The target was an isomerase from Streptomyces, possibly a single domain of it.

Target sequence: MPLITVDHSAGLDERLDHDGLAGAVHQACVDKVAARIPACKTTFRSAGENVVGDGAEPVQVLHVEIALLAGRTEEAKAALAETVLGLLPAHIQDPAGVHLSVEVRDLDPAYRSAIA

Starting nanobody, numbered sequentially along the chain: EVQLVESGGGLVQPGGSLRLSCAASGVTFRVLWMGWFRQAPGKGREFVATHFRQGPELRTNYADSVKGRFTISRDNAGNSVYLQMNSLRAEDTAVYYCLFMIQPPGFTGIYGLYWGQGTQVTVSS

A model of the two together, with the target as the first chain:
């Protein structure tokens, strides 16, 4: 059940291909960790402010967190993170200088979900 | 350190072809991702094509505006990427940049992203 969060600088609000990025990340989850497309959920969060380093330059950031049900190997999770990092620039208008990061983590064993 | 040099740009008539090359020097480690972006006058850099080296399959992706006309490829050594541009149109006029993602030696999770200096492509009758 991949829960995917894209946290990014507000400066990227009009520069992201939301549908394309989410679709590419969902497919990477299928390819690398055997997820199913209907189970993949991506939420975009636009930060009001960000500070990078000493704050001297206005730097845009984008961080992807992918939370999975436990059970995948560390190797598979690392391959997923690497794959997702590599696809991000294609979905950002004017991506030069954007700070990118990806983290894959396991959901807590107490995780519960339902469709209402 | 890592330096990327694009070549192959120039002036071409509509309907013509160009082949862009981007060669990396100073690379001592695995190149994970290679791609092309372009910047038309007065616009930001936009995605053109990417070539992933992930898993047993080579993966390519193209912007809709270039599908069927442009082909990305790489040499077997992995230090060069190419963009074959066919059926060129005036709207393809731009500075073309390559981008490499490189896993440095002694990797701890931090990748290097390197842009080339750009090569001008002008499509004009």
């Amino acid at each position: 059940m991949p829960l995917i969060t894209v946290d990014h600088s507000a400066g990227l609000d009009e520069r992201l291909d939301h549908d394309g990025l989410a679709g590419a990340v969902h497919q990477a989850c299928v390819d690398k960790v055997a997820a199913r497309i209907p189970a993949c959920k991506t939420t975009f969060r636009s930060a009001g402010e960000n500070v990078v380093g000493d704050g001297a330059e206005p730097v845009q950031v984008l961080h992807v967190e992918i939370a999975l049900l436990a059970g995948r190997t560390e190797e598979a999770k690392a391959a997923l993170a690497e794959t997702v990092l590599g696809l991000l620039p294609a979905h950002i208008q004017d991506p030069a200088g954007v700070h990118l990061s990806v983290e894959v983590r396991d959901l807590d064993p107490a995780y519960r979900s339902a469709i209402a | 350190e890592v330096q990327l040099v694009e070549s192959g740009g120039g002036l071409v008539q509509p309907g013509g072809s160009l082949r862009l090359s981007c060669a990396a020097s100073g690379v001592t480690f695995r190149v994970l991702w290679m791609g092309w972006f372009r910047q038309a006058p007065g616009k930001g850099r936009e995605f053109v094509a990417t070539h992933f080296r992930q898993g047993p399959e080579l993966r390519t992706n193209y912007a809709d505006s270039v599908k069927g006309r442009f082909t990305i490829s790489r040499d077997n050594a992995g230090n060069s990427v190419y963009l074959q541009m066919n059926s060129l149109r005036a709207e393809d006029t731009a500075v073309y940049y390559c981008l490499f993602m490189i896993q440095p030696p002694g990797f701890t999770g931090i990748y290097g992203l390197y842009w080339g200096q750009g090569t001008q492509v002008t499509v004009s009758s």

All structures and binding outcomes here were computed, not measured.

## Variant 1: W33L and F52Y

With W33L and F52Y in place, the target was predicted to be engaged about as well as by the starting design. In CDR1, W33 had hydrogen-bonded to the backbone of target G86. Leucine lost that bond but lay against G86 and P89. In CDR2, Y52 reached target G86 and L87, where F52 had only grazed T83. Binder L32 also gained contact with L85 and G86, and binder Q54 hydrogen-bonded to target D31. These gains may have offset the lost bond. The starting design remained the current lead.

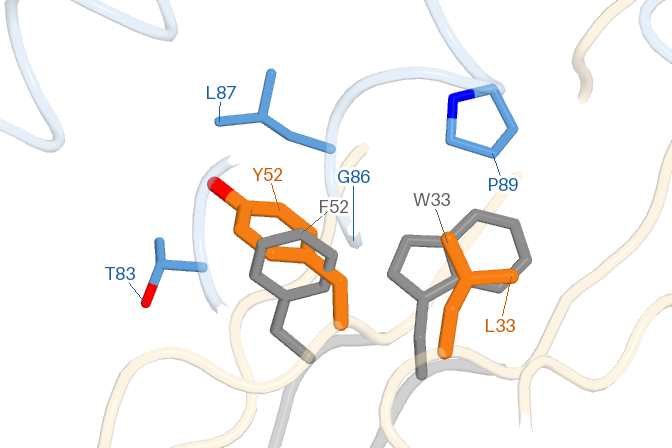
W33L and F52Y beside target T83, G86, L87 and P89, with old side chains gray, new ones orange and target residues blue. The close-ups each come from a single predicted structure, whose polar contacts are dashed; only those that persist from model to model count as bonds in the text.

## Variant 2: M101L

Predicted binding with M101L worsened. In CDR3, methionine had covered target L85 and G86, whereas leucine touched only L85. Glycine leaves a helix surface exposed, and the shorter, branched leucine probably could not reach across it. The mutation was dropped.

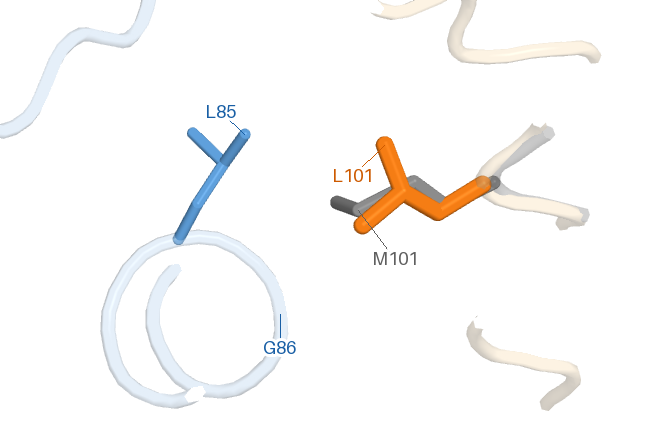
M101L beside target L85 and G86.

## Variant 3: M101F and Q103G

The M101F and Q103G changes seemed to hurt modelled binding. F101 kept methionine's contacts with target L85 and G86 and added E82, while G103 lost glutamine's faint touch on E82. Binder F107 also met target A78 and E82, and binder Q54 met D31. The added contacts did not explain the decline. Glycine may have loosened CDR3, but its effect was not isolated. The pair was not kept.

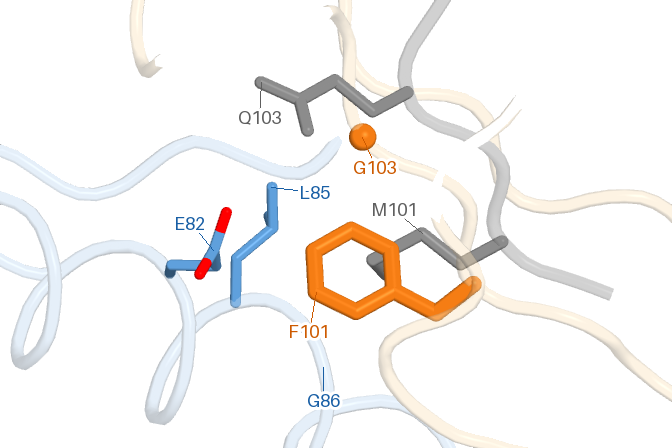
M101F and Q103G near target E82, L85 and G86.

## Variant 4: M101F and Y111K

Following M101F and Y111K, the nanobody was predicted to bind much more weakly. In the current lead, Y111 of CDR3 hydrogen-bonded to target E82 and rested against E82 and L85, next to M101. The variant could not be placed reliably, so its contacts were unknown. Lysine might complement E82 in charge, but it lacks tyrosine's flat, rigid face. Both mutations were discarded.

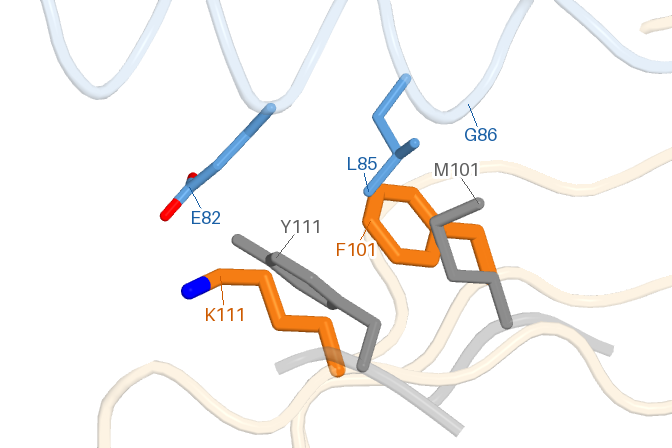
M101F and Y111K with target E82, L85 and G86.

## Variant 5: Y111H and L113G

Taken together, Y111H and L113G appeared to strongly disfavor binding in the model. Again no dependable bound arrangement emerged. Histidine is shorter than tyrosine and may not have reproduced its hold on target E82 and L85. Binder L113 had made no consistent target contact, though glycine there could have destabilized the end of CDR3. The current lead stood.

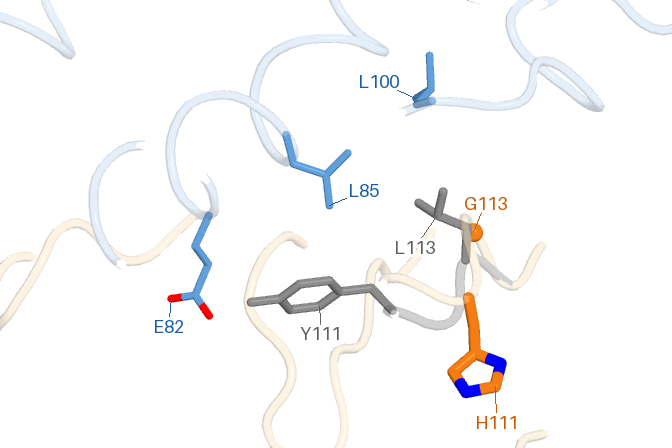
Y111H and L113G, overlaid on the earlier design's pose, with target E82, L85 and L100.

## Variant 6: R59P and Y111K

With R59P and Y111K, the predicted engagement was worse than the current lead's. Proline removed the salt bridge between CDR2's R59 and target D31. K111 only brushed target L85 and did not pair with E82, so positive charge evidently did not replace the tyrosine. Binder L58 gained contact with target T83. Either mutation could have contributed to the decline, and neither was kept.

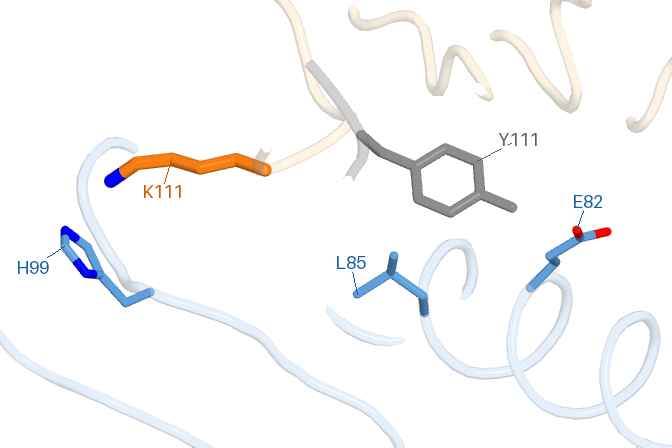
Y111K beside target E82, L85 and H99.

## Variant 7: L32I

Predicted binding with L32I improved. This CDR1 residue lay against target E82 both before and after, and the only added contact was between binder Q54 and target D31. Isoleucine branches closer to the backbone and may have steadied the loop, although the contacts did not establish a cause. This variant became the current lead.

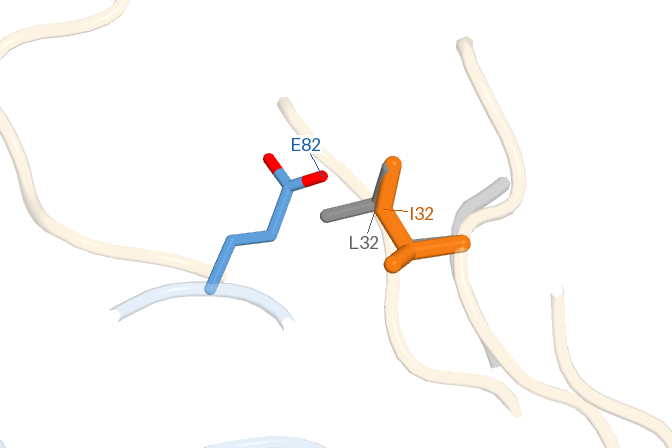
L32I beside target E82.

## Variant 8: R59D and L113F

The R59D and L113F changes seemed to help computed binding. In the current lead, L113 had just skimmed target P89 and L100. The larger phenylalanine settled against L85 and P89, a nonpolar surface suited to an aromatic ring, and binder F52 gained contact with G86. D59 made no stable target contact, and both the salt bridge and binder Q54's contact with target D31 disappeared. The salt bridge was therefore dispensable here. F113 was the more plausible source of the gain, but the mutations were not separated. Both entered the current lead.

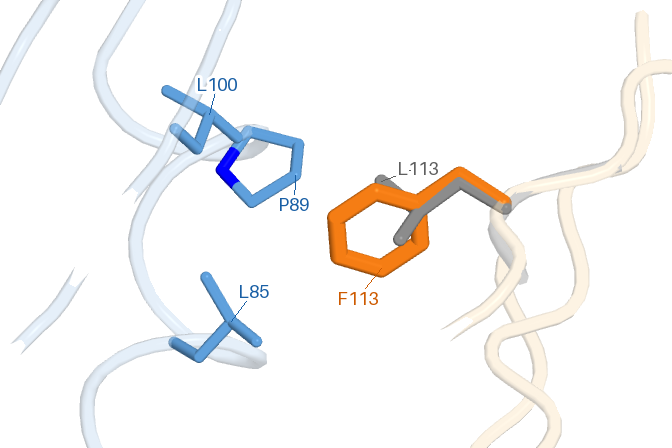
L113F beside target L85, P89 and L100.

## Variant 9: W33D and M101A

Following W33D and M101A, expected binding was far weaker, and the model found no convincing placement. W33 and M101 had both covered target G86, with M101 also reaching L85. Shrinking both probably stripped away that cover, while aspartate brought a charge to a largely nonpolar patch. The pair was rejected.

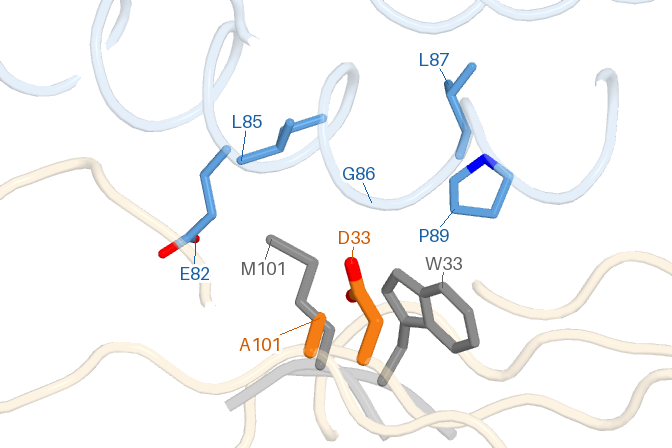
W33D and M101A with target E82, L85, G86, L87 and P89.

## Variant 10: F52E and Y111N

As a pair, F52E and Y111N appeared to disfavor predicted binding by a wide margin. E52 hydrogen-bonded to target T83 but gave up phenylalanine's contacts with G86 and L87. N111 still touched target L85 but lost all of tyrosine's interaction with E82. The new hydrogen bond apparently could not make up for the two missing rings. The current lead was unchanged.

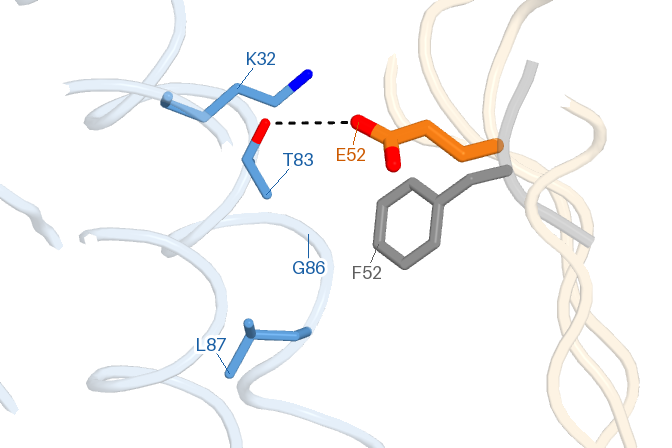
F52E beside target K32, T83, G86 and L87.

## Variant 11: W33L and M101F

With W33L and M101F in place, the target was predicted to be engaged better than by the current lead. L33 lost tryptophan's backbone hydrogen bond and was left at the edge of target G86. F101 spanned E82, L85 and G86, extending methionine's reach, and binder F113 now met G86 too.

Both mutations had appeared earlier without a gain, but with different partners and before I32, D59 and F113 were present. The smaller residue at 33 may have made room for the two rings to lie along the helix. The pair was carried forward into the current lead.

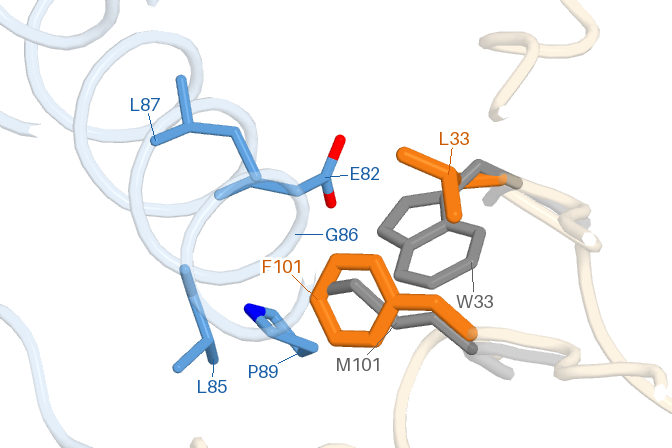
M101F and W33L beside target E82, L85, G86, L87 and P89.

## Variant 12: I32P and L33N

Predicted binding with I32P and L33N worsened sharply. P32 lost isoleucine's contact with target E82, and N33 lost leucine's light touch on G86. The salt bridge from binder R30 to E82 also vanished, as did binder F52's contact with T83. These wider losses suggested a change in CDR1's shape, plausibly from proline's constrained backbone. Neither mutation was retained.

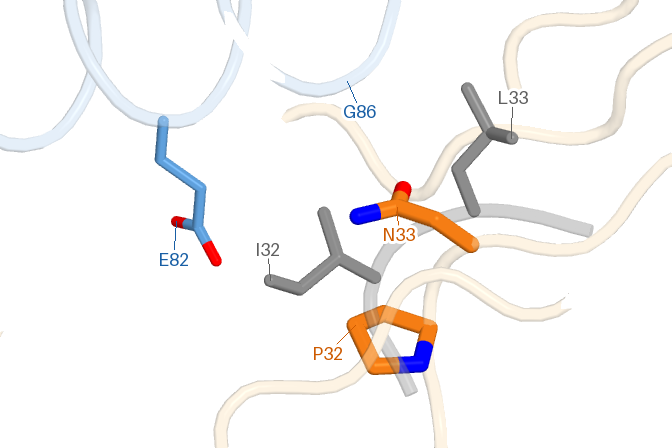
I32P and L33N near target E82 and G86.

## Variant 13: F52N and F113Y

The F52N and F113Y changes seemed to hurt predicted binding. N52 no longer reached target T83 or G86. Y113 stayed against target P89 and L100 and hydrogen-bonded to the L85 backbone, but lost phenylalanine's close fit against L85 and G86. Both changes traded nonpolar coverage for polarity, which probably suited this surface less well. The current lead stood.

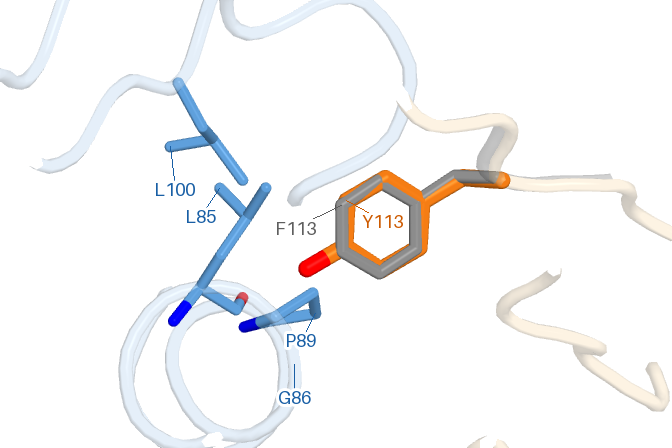
F113Y beside target L85, G86, P89 and L100.

## Variant 14: F101Q and Y111N

Following F101Q and Y111N, the nanobody was expected to bind more weakly. Q101 replaced the ring's broad contact with hydrogen bonds to the backbone of target E82 and G86. N111 again kept L85 and lost E82, while binder L33 made firmer contact with G86. As in variant 10, new hydrogen bonds did not seem to repay the loss of aromatic surface. The pair was set aside.

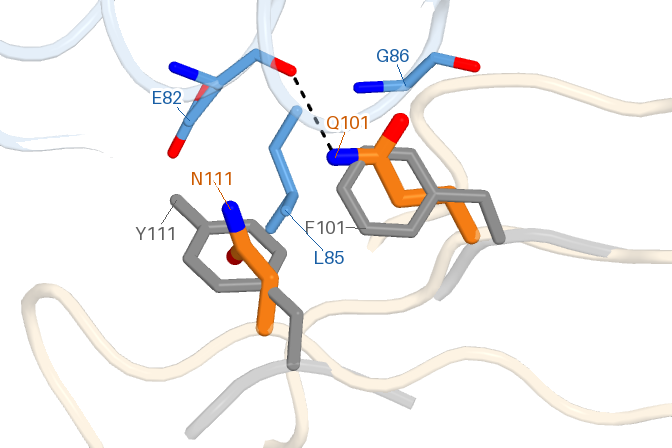
F101Q and Y111N beside target E82, L85 and G86.

## Variant 15: L33F and Y111F

Together, L33F and Y111F appeared to strongly disfavor binding in the prediction. F33 sat more fully against target G86 than leucine had. F111 preserved the ring contacts with target E82 and L85 but had no hydroxyl to bond with E82. That loss was a plausible cause, though crowding from F33 could not be excluded. Neither mutation was kept.

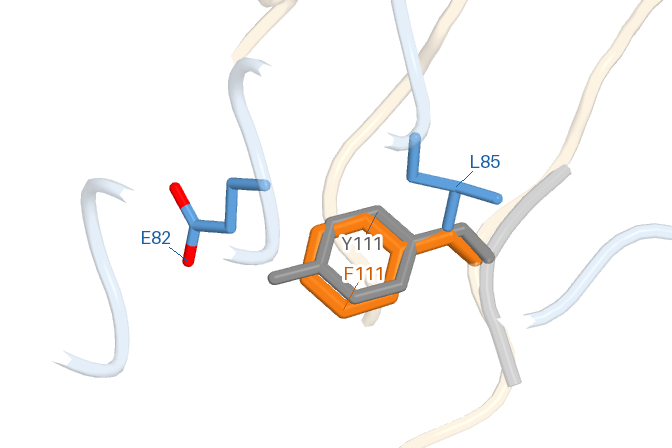
Y111F beside target E82 and L85.

## Final design and target preferences

The best design was variant 11, carrying L32I, W33L, R59D, M101F and L113F. It was predicted to bind far better than the starting nanobody, with a confidently modelled interface.

Final sequence: EVQLVESGGGLVQPGGSLRLSCAASGVTFRVILMGWFRQAPGKGREFVATHFRQGPELDTNYADSVKGRFTISRDNAGNSVYLQMNSLRAEDTAVYYCLFFIQPPGFTGIYGFYWGQGTQVTVSS

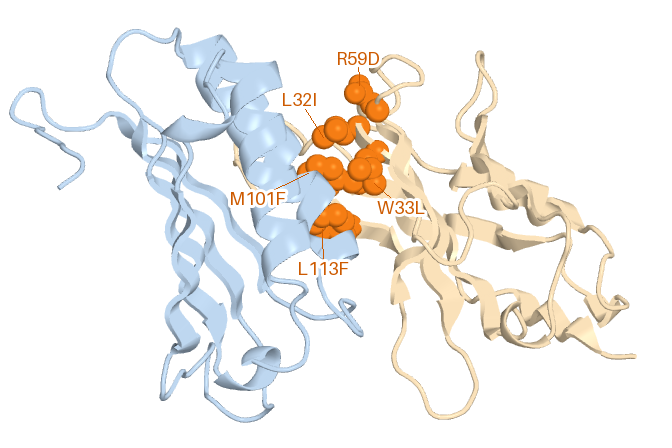
The final complex, with the target pale blue, the binder pale orange and side chains that differ from the start shown as orange spheres.

The predictions favored a binder that covered the target's helical stretch from E82 to A90 with nonpolar side chains while supplying polar partners for E82. That glutamate took a salt bridge from binder R30 and a hydrogen bond from Y111, with I32 alongside, where isoleucine outperformed leucine. Every variant that replaced Y111 fared worse, although each also carried a second mutation.

Around target T83, L85, G86 and P89, the favored combination was phenylalanine at binder positions 52, 101 and 113 with leucine at 33. F101 came out ahead only in that setting. Binder L99, F37 and F47 covered target P89 and A90, while F37, W115 and the R45 backbone met the following loop at D94 to A96. These four framework positions and L99 were never varied. The salt bridge to target D31 was not required.

The predictions argued against removing the ring or hydroxyl at binder position 111, shortening the side chain at 101, and putting small polar or charged residues at 33 or 52. Variants that introduced glycine into CDR3 or proline into CDR1 or CDR2 also fared worse. Most of this evidence came from paired mutations, but it consistently favored keeping nonpolar cover on the helix over trading it for new hydrogen bonds.